Side-chain changes in a minibinder against an Aureivirga lipocalin family protein

The target is a lipocalin family protein from Aureivirga, possibly a single domain of it: MKNLFKLLVLIILFTGCSSDDDSNEILDTPPPFSIINTWVVDSQVDGGEEIALNDCNSKYSMEVRGDNTCTVNRYLKNGEGDCINYTSELKWKQNNDGQFHFESDDGYFHAEGILIEDVLFVILFYENEFRRYKMVLN

The starting design is a helical minibinder of 87 residues: SEIEEVAERAYKNDGVSDEEAKKRAKAVSKGIEIAAKEHPELYEKVKNGKAESKEADLEYSRNALKFMLLTYQGYLKEEAKELKENQ

Predicted structure:
């Protein structure tokens, strides 16, 4: 029950647009949403709850390109408190079920995600750890 | 339904008008119904999932992502169907 409720909240917050009452809106189709964009982390998701980012990991980004490549920029504090950038080059594909998969050539970094309108939900894997992020357009 | 009521309340708390919140809540509830009907085992895993270990938390996360996508796809199918019926 709790986990389904948290899933509902995530879906609700990201389905449909806000109510903008525009009486002149006659155009037929909304613009299509695409994974091919630059995505920035909006929040970390833990246990279905959004967790605020710090001044370092808030700089995470994923640049997804139409040639099936992706650059991931991670920002982590070192032992001295400095914010260090780590860049990874990944290849991506969309599976038949609609999920996206990203993988580095060396196999140490990969990601799995879904696109719901203009929001990208990802699970990022590095070595034996994973993190969950809600990502938005830059 | 309970899901519909929860969704409507969440939309209203996010600033959505009463009329629009009710409309969106019905669409979300229908998307969940479609996903649950087509994938009943996945629905049960997400509904009853507990993150008592790292492995269970990862499995829940993967199942939740998949179910979220299926719910969204069901929502889009229902919207397309309603457009055709209203023509």
């Amino acid at each position: 029950m709790k986990n389904l409720f948290k899933l509902l909240v995530l879906i609700i917050l990201f389905t449909g647009c806000s109510s903008d009452d525009d009486s002149n809106e006659i155009l037929d189709t909304p613009p299509p949403f695409s994974i091919i964009n630059t995505w920035v982390v909006d929040s970390q998701v833990d246990g279905g709850e959004e967790i605020a980012l710090n001044d370092c990991n808030s700089k995470y980004s994923m640049e997804v390109r139409g040639d099936n490549t992706c650059t991931v920029n991670r920002y982590l504090k070192n032992g001295e408190g400095d914010c260090i950038n780590y860049t990874s080059e990944l290849k991506w594909k969309q599976n038949n079920d609609g999920q996206f998969h990203f993988e580095s050539d060396d196999g140490y970094f990969h990601a799995e995600g879904i696109l719901i309108e203009d929001v990208l939900f990802v699970i990022l894997f590095y070595e034996n750890e994973f993190r969950r992020y809600k990502m938005v357009l830059n | 339904s309970e899901i519909e009521e929860v969704a409507e309340r969440a939309y209203k708390n996010d600033g959505v008008s009463d009329e629009e919140a009710k409309k969106r809540a019905k669409a979300v509830s229908k998307g969940i119904e479609i996903a649950a009907k087509e994938h009943p085992e996945l629905y049960e895993k997400v509904k009853n999932g507990k993150a008592e270990s790292k492995e269970a938390d990862l499995e829940y996360s993967r199942n939740a992502l998949k179910f979220m996508l299926l719910t969204y796809q069901g929502y889009l199918k229902e919207e397309a169907k309603e457009l055709k019926e209203n023509q």

The starting site has two parts. Binder helices 1 to 3 lie against the target's hydrophobic N-terminal stretch, around Leu8 and Ile12. Helix 4 also reaches the target's strands, where Ile114, Ile116, Phe121, Ile123, Phe125 and Phe130 form a nonpolar surface edged by Glu112, Glu117 and Arg132. All structures and binding outcomes here are computed, not measured. Each change is made to the running best binder, initially the starting design.

Tyr75→His alters a helix 4 residue that only grazes target Gly16. The predicted outcome, compared with the running best, is a wash. His75 finds no stable partner, and contacts with target Leu7 and Ile11 lapse elsewhere, apparently at little cost.

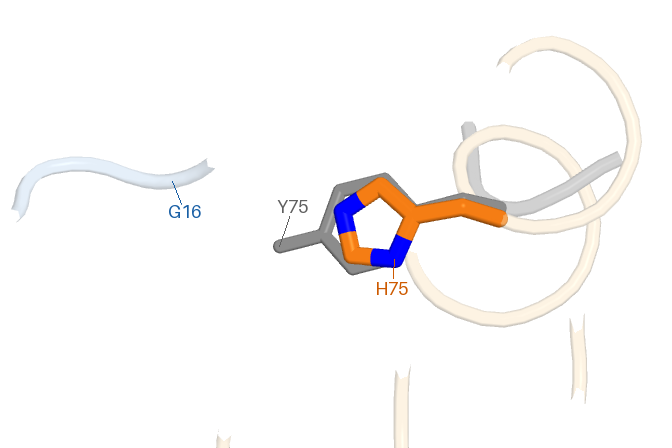
Tyr75→His near target Gly16, with the old side chain gray, the new one orange and the target blue. Here and below, any dashes link polar atoms that lie close in one sampled model; the discussion ignores those that don't recur across predictions.

Val28→Met lengthens a helix 2 side chain that rests on target Ile12. In terms of binding, this presumably leaves the design on par with the running best. Met28 reaches target Leu8, Ile11 and Thr15 instead, probably trading one modest patch for another.

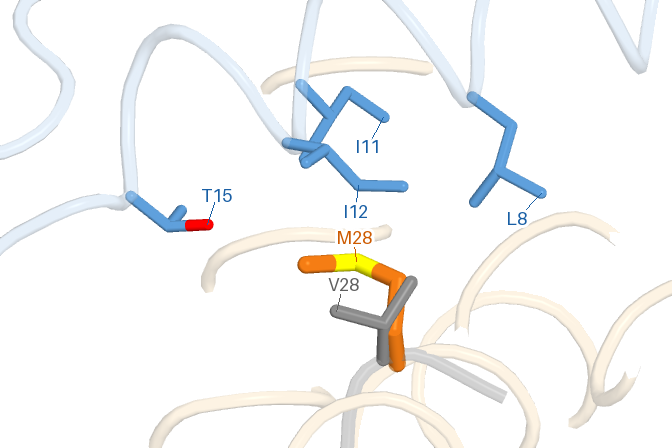
Val28→Met with target Leu8, Ile11, Ile12 and Thr15.

Val28→Phe puts a ring in place of the same valine over target Ile12. This design is predicted to bind about as strongly as the running best. Phe28 meets target Leu8 and Ile11, but the binder shifts and helix 1 loses contacts, which may cancel any benefit.

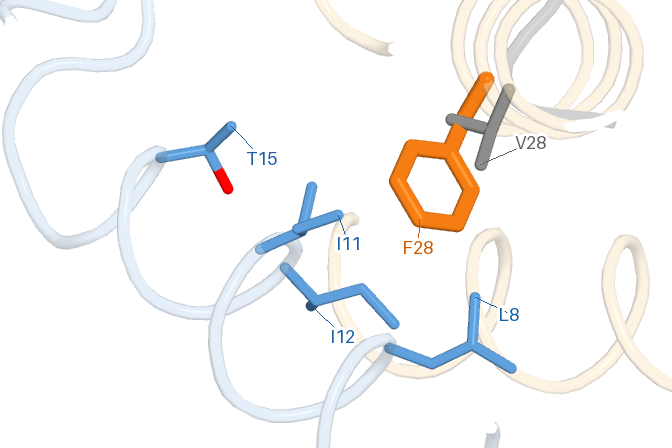
Val28→Phe with target Leu8, Ile11, Ile12 and Thr15.

Tyr11→Glu and Lys54→Glu come together. Tyr11, in helix 1, hydrogen-bonds to target Thr15 and the Ile12 backbone, while Lys54, in helix 4, bonds to the target's Asn128 backbone and lies against Phe130. Modelled engagement of the target wanes. The pose shifts and neither glutamate keeps those bonds, so either change could be responsible.

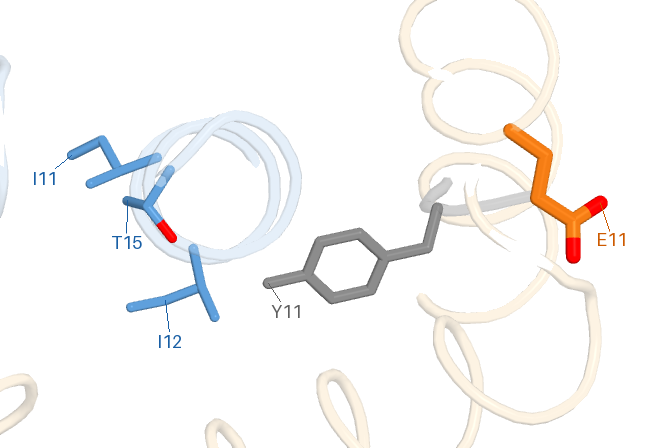
Tyr11→Glu with target Ile11, Ile12 and Thr15.

Ala27→Lys adds a charge at a helix 2 position with no lasting target contact. Binding would probably be improved, and this design becomes the running best. Lys27 has no steady partner either. The backbone of binder Lys47 gains a hydrogen bond to target Asn3 and binder Tyr11 loses some packing, but the contacts do not clearly explain the gain.

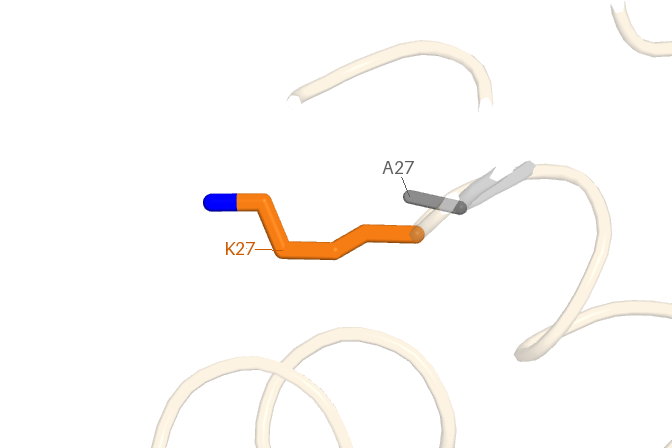
Ala27→Lys, with no target residue near enough to draw.

Ala51→Thr changes a loop residue that makes no regular contact with the target. The computed effect on binding is neutral. Thr51 also stays unengaged. Binder Lys47 loses its new bond to target Asn3, suggesting that this bond matters little.

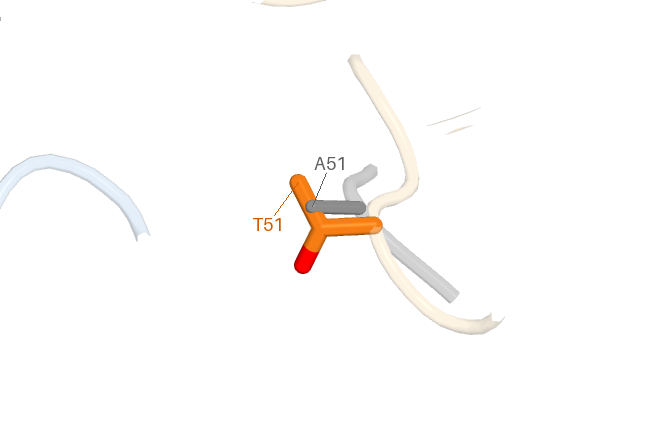
Ala51→Thr, with no target residue near enough to draw.

Val28→Tyr replaces a valine that now just brushes target Ile11. Against the running best, the predicted outcome is a loss. Tyr28 sits against target Leu8 and Ile11, and the bond to target Asn3 disappears. Burying a hydroxyl among nonpolar groups may be costly, since phenylalanine is tolerated here, though in a binder without Lys27.

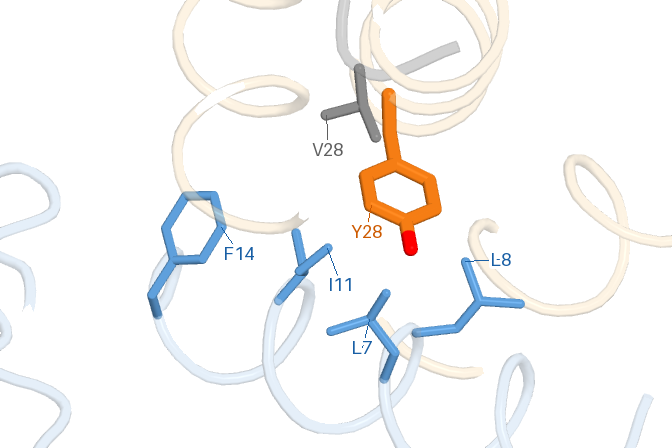
Val28→Tyr with target Leu7, Leu8, Ile11 and Phe14.

Asp14→Phe, in helix 1, is combined with Val28→Tyr. The old residues make only glancing contact with target Cys17 and Ile11, respectively. In predicted binding, the pair makes the design far superior to the running best, and both changes are carried forward with Lys27.

The pose shifts, bringing helices 1 and 2 onto the target's strands. Binder Phe14 settles against target Phe121, Ile123 and Arg132. Tyr28 covers target Ile116 and hydrogen-bonds to Glu117, while binder Tyr11 moves onto target Ile116 and Phe121. Exchanging a carboxylate for a ring plausibly lets helix 1 bury this nonpolar surface. Since Tyr28 alone fares worse, Phe14 makes the difference, although whether it needs Tyr28 is untested.

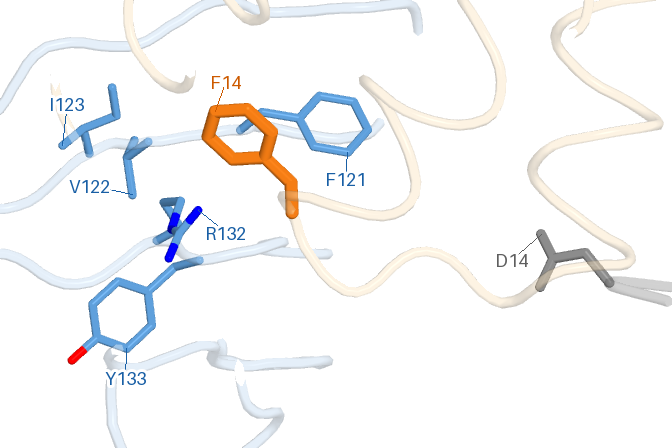
Asp14→Phe with target Phe121, Val122, Ile123, Arg132 and Tyr133, the earlier binder overlaid on the variant's pose.

Leu69→Met alters a helix 4 residue lying on target Gly98, Gln99 and Ile114. This binder is expected to hold about as tightly as the running best. Met69 keeps those partners and adds target Asp97, while binder Glu20 loses its salt bridge to target Lys134. The two nonpolar side chains seem to do the same job.

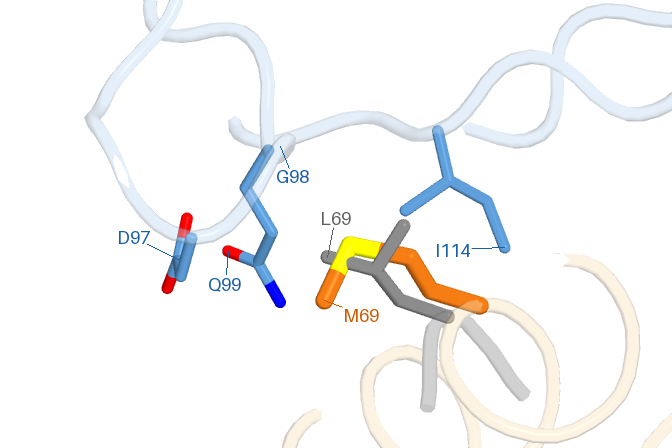
Leu69→Met with target Asp97, Gly98, Gln99 and Ile114.

Leu83→Val shortens a residue near the end of helix 4 that has no stable target partner. Predicted engagement persists essentially unchanged. Val83 has none either, so the position probably lies outside the working interface.

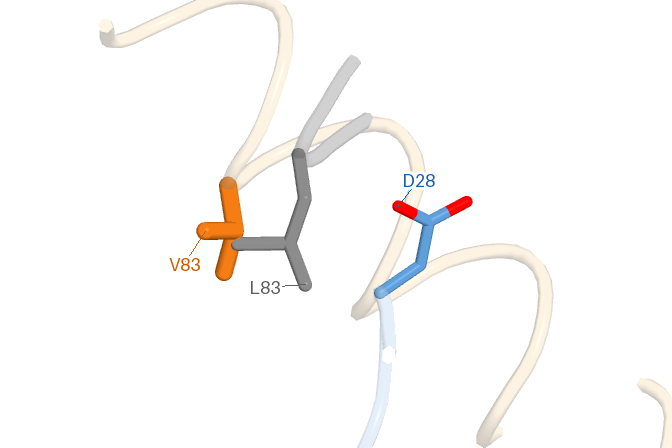
Leu83→Val with target Asp28.

Leu65→His and Lys77→Phe both fall in helix 4. Leu65 nestles among target Glu112, Gly113, Ile114, Phe121 and Ile123, whereas Lys77 is unengaged. With these changes, binding is expected to be compromised. The binder adopts a different pose, with His65 bonding to the target's Asp97 backbone and Phe77 lying around target Ile123, Phe130 and Arg132. Histidine may suit the leucine's nonpolar seat poorly, or the new ring may draw the helix away; the pair does not separate these causes.

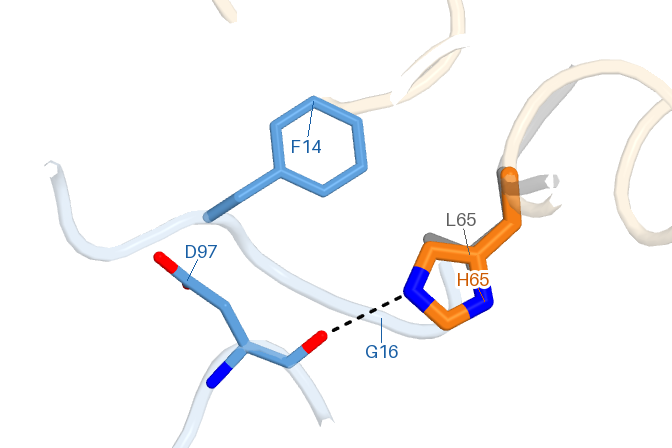
Leu65→His with target Phe14, Gly16 and Asp97, the earlier binder overlaid on the variant's pose.

Leu69→Lys is paired with Tyr72→Phe, one turn along helix 4. Leu69 covers target Gly98, Gln99 and Ile114, and Tyr72 lies on target Ile116 and Glu117, bonding to the latter's backbone. The modelled effect on binding is neutral. Lys69 still touches target Ile114 and forms a salt bridge with Asp97, while Phe72 keeps the packing without the hydrogen bond. These differences may offset each other, or both may be minor.

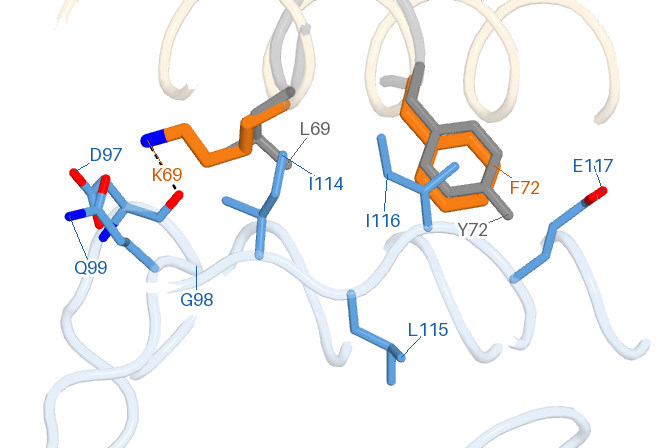
Leu69→Lys and Tyr72→Phe with target Asp97 to Gln99 and Ile114 to Glu117.

Leu69→Tyr and Gln73→Arg replace the same leucine and a helix 4 glutamine that bonds to the target's Asp97 backbone. Relative to the running best, the computed outcome is a wash. Tyr69 retains target Gly98 and Ile114, Arg73 holds nothing steadily, and the backbone of binder Phe14 gains a bond to target Ser43. This edge of the interface appears accommodating.

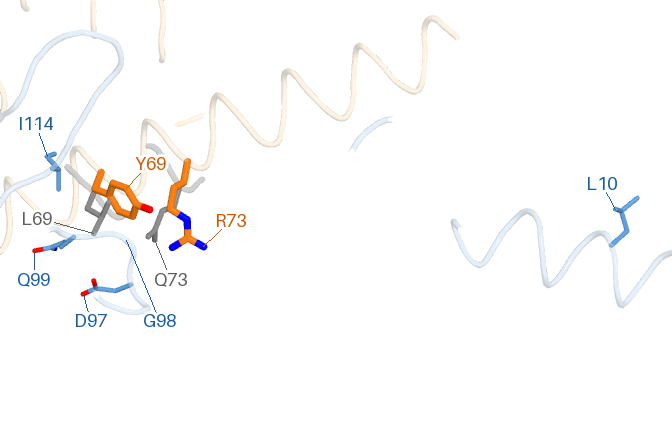
Leu69→Tyr and Gln73→Arg with target Leu10, Asp97, Gly98, Gln99 and Ile114.

Ala80→Glu and Leu83→Glu add acids late in helix 4, where neither old residue has a lasting contact. Predicted binding is on par with the running best. The glutamates likewise stay free, probably in solvent, and binder Arg62 comes off target Phe125 without evident penalty.

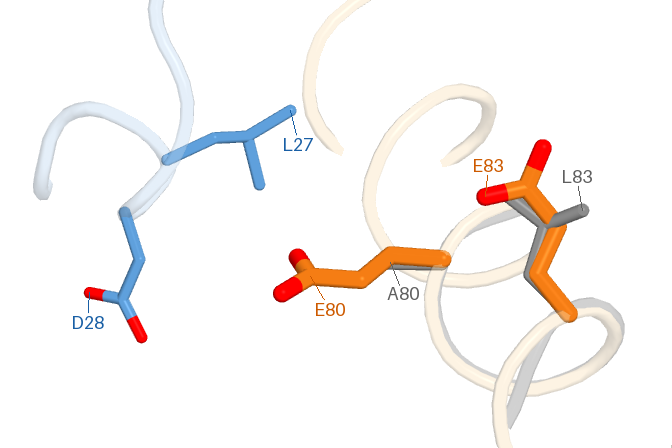
Ala80→Glu and Leu83→Glu with target Leu27 and Asp28, the earlier binder overlaid on the variant's pose.

Tyr11→Ile removes the helix 1 ring that now rests on target Ile116 and Phe121. This design is modelled to bind about as strongly as the running best. Ile11 makes no persistent contact, so the ring looks dispensable in this pose, perhaps because other binder residues cover the same patch.

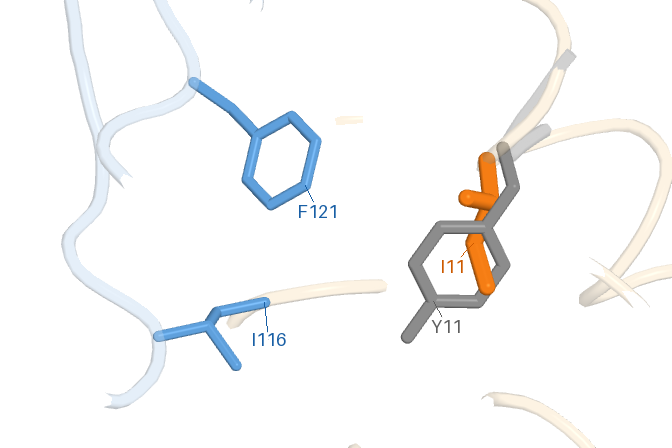
Tyr11→Ile with target Ile116 and Phe121.

Phe14→Tyr adds a hydroxyl to the binder ring that meets target Phe121, Ile123 and Arg132. Computed engagement stays about level. Tyr14 keeps these partners, adds target Val122 and bonds through its backbone to target Ser43. The shared aromatic ring is likely what counts.

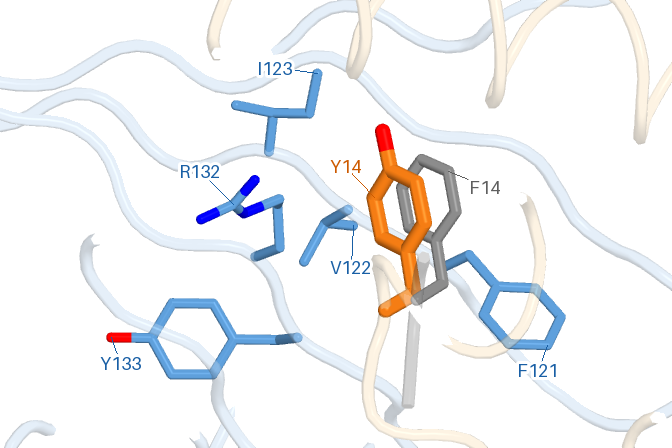
Phe14→Tyr with target Phe121, Val122, Ile123, Arg132 and Tyr133.

Tyr72→His shrinks the helix 4 ring lying on target Ile116 and Glu117. Binding is predicted to be largely untouched. His72 keeps only Ile116, binder Tyr11 loses its packing, and binder Phe14 picks up target Val122. The contact between position 72 and target Glu117 therefore seems optional.

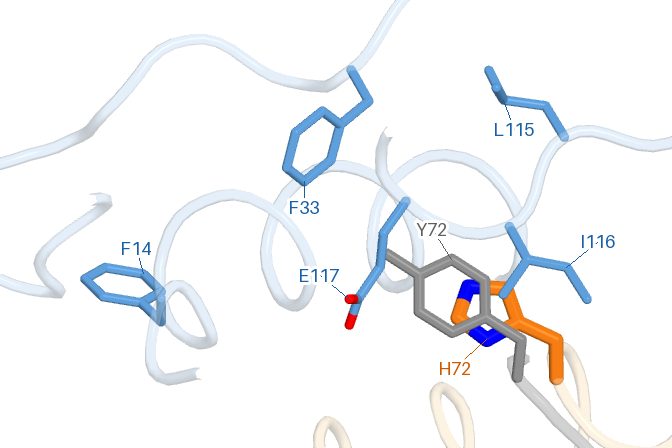
Tyr72→His with target Phe14, Phe33, Leu115, Ile116 and Glu117.

Lys27→Ile comes with Leu76→Met. Lys27 now forms a salt bridge with target Glu117, and Leu76, in helix 4, touches target Leu10. The expected effect on binding is neutral. Ile27 loses the bridge, Met76 moves to target Val9, and the backbone of binder Phe14 bonds to target Ser43. The bridge may contribute little, or its loss may be compensated.

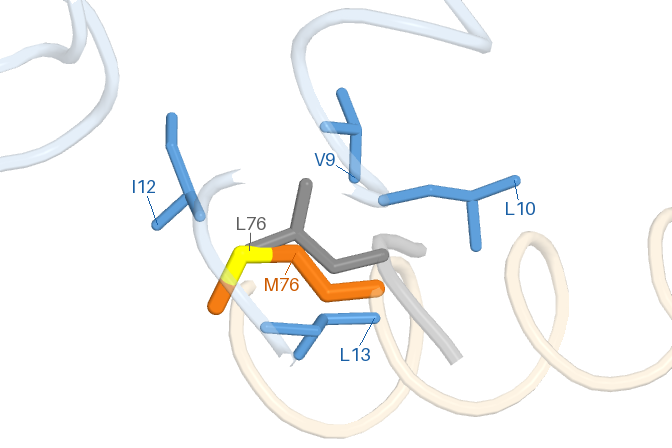
Leu76→Met with target Val9, Leu10, Ile12 and Leu13.

The best design overall carries Asp14→Phe, Ala27→Lys and Val28→Tyr. It has a confidently modelled interface and is predicted to bind far better than the start: SEIEEVAERAYKNFGVSDEEAKKRAKKYSKGIEIAAKEHPELYEKVKNGKAESKEADLEYSRNALKFMLLTYQGYLKEEAKELKENQ

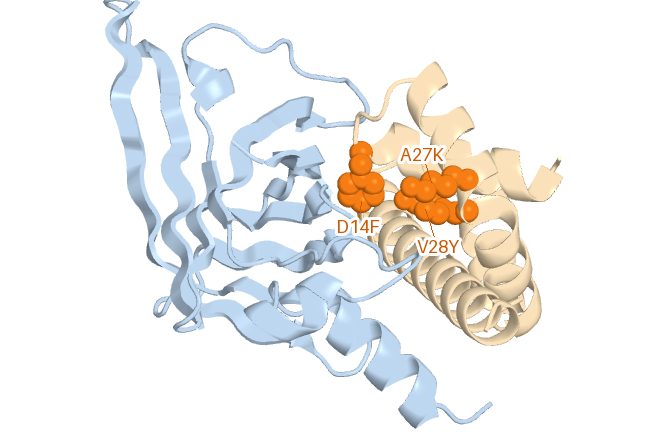
The final complex, with the target pale blue, the binder pale orange and side chains that differ from the start as orange spheres.

The predictions favor a binder that covers the target's nonpolar strand surface, especially Ile114, Ile116, Phe121 and Ile123, over one that leans on its N-terminal stretch. They favor an aromatic ring, Phe or Tyr, at binder position 14. Alongside that ring, Tyr28 suits the border between target Ile116 and Glu117. Lys27 helps in the early pose but appears replaceable later.

On binder helix 4, nonpolar Leu58, Leu65 and Met68 supply the central packing, while Asp57 and Ser61 engage target Arg132 and binder Arg62 pairs with target Glu112. Of these, only position 65 is varied, so the other roles rest on modelled contacts. Position 69 accepts Leu or Met and, in paired changes, Lys or Tyr. Position 72 accepts several rings, and positions 80 and 83 appear permissive.

The predictions disfavor Tyr28 without the ring at position 14, glutamates at 11 and 54 together in the starting pose, and His65 combined with Phe77.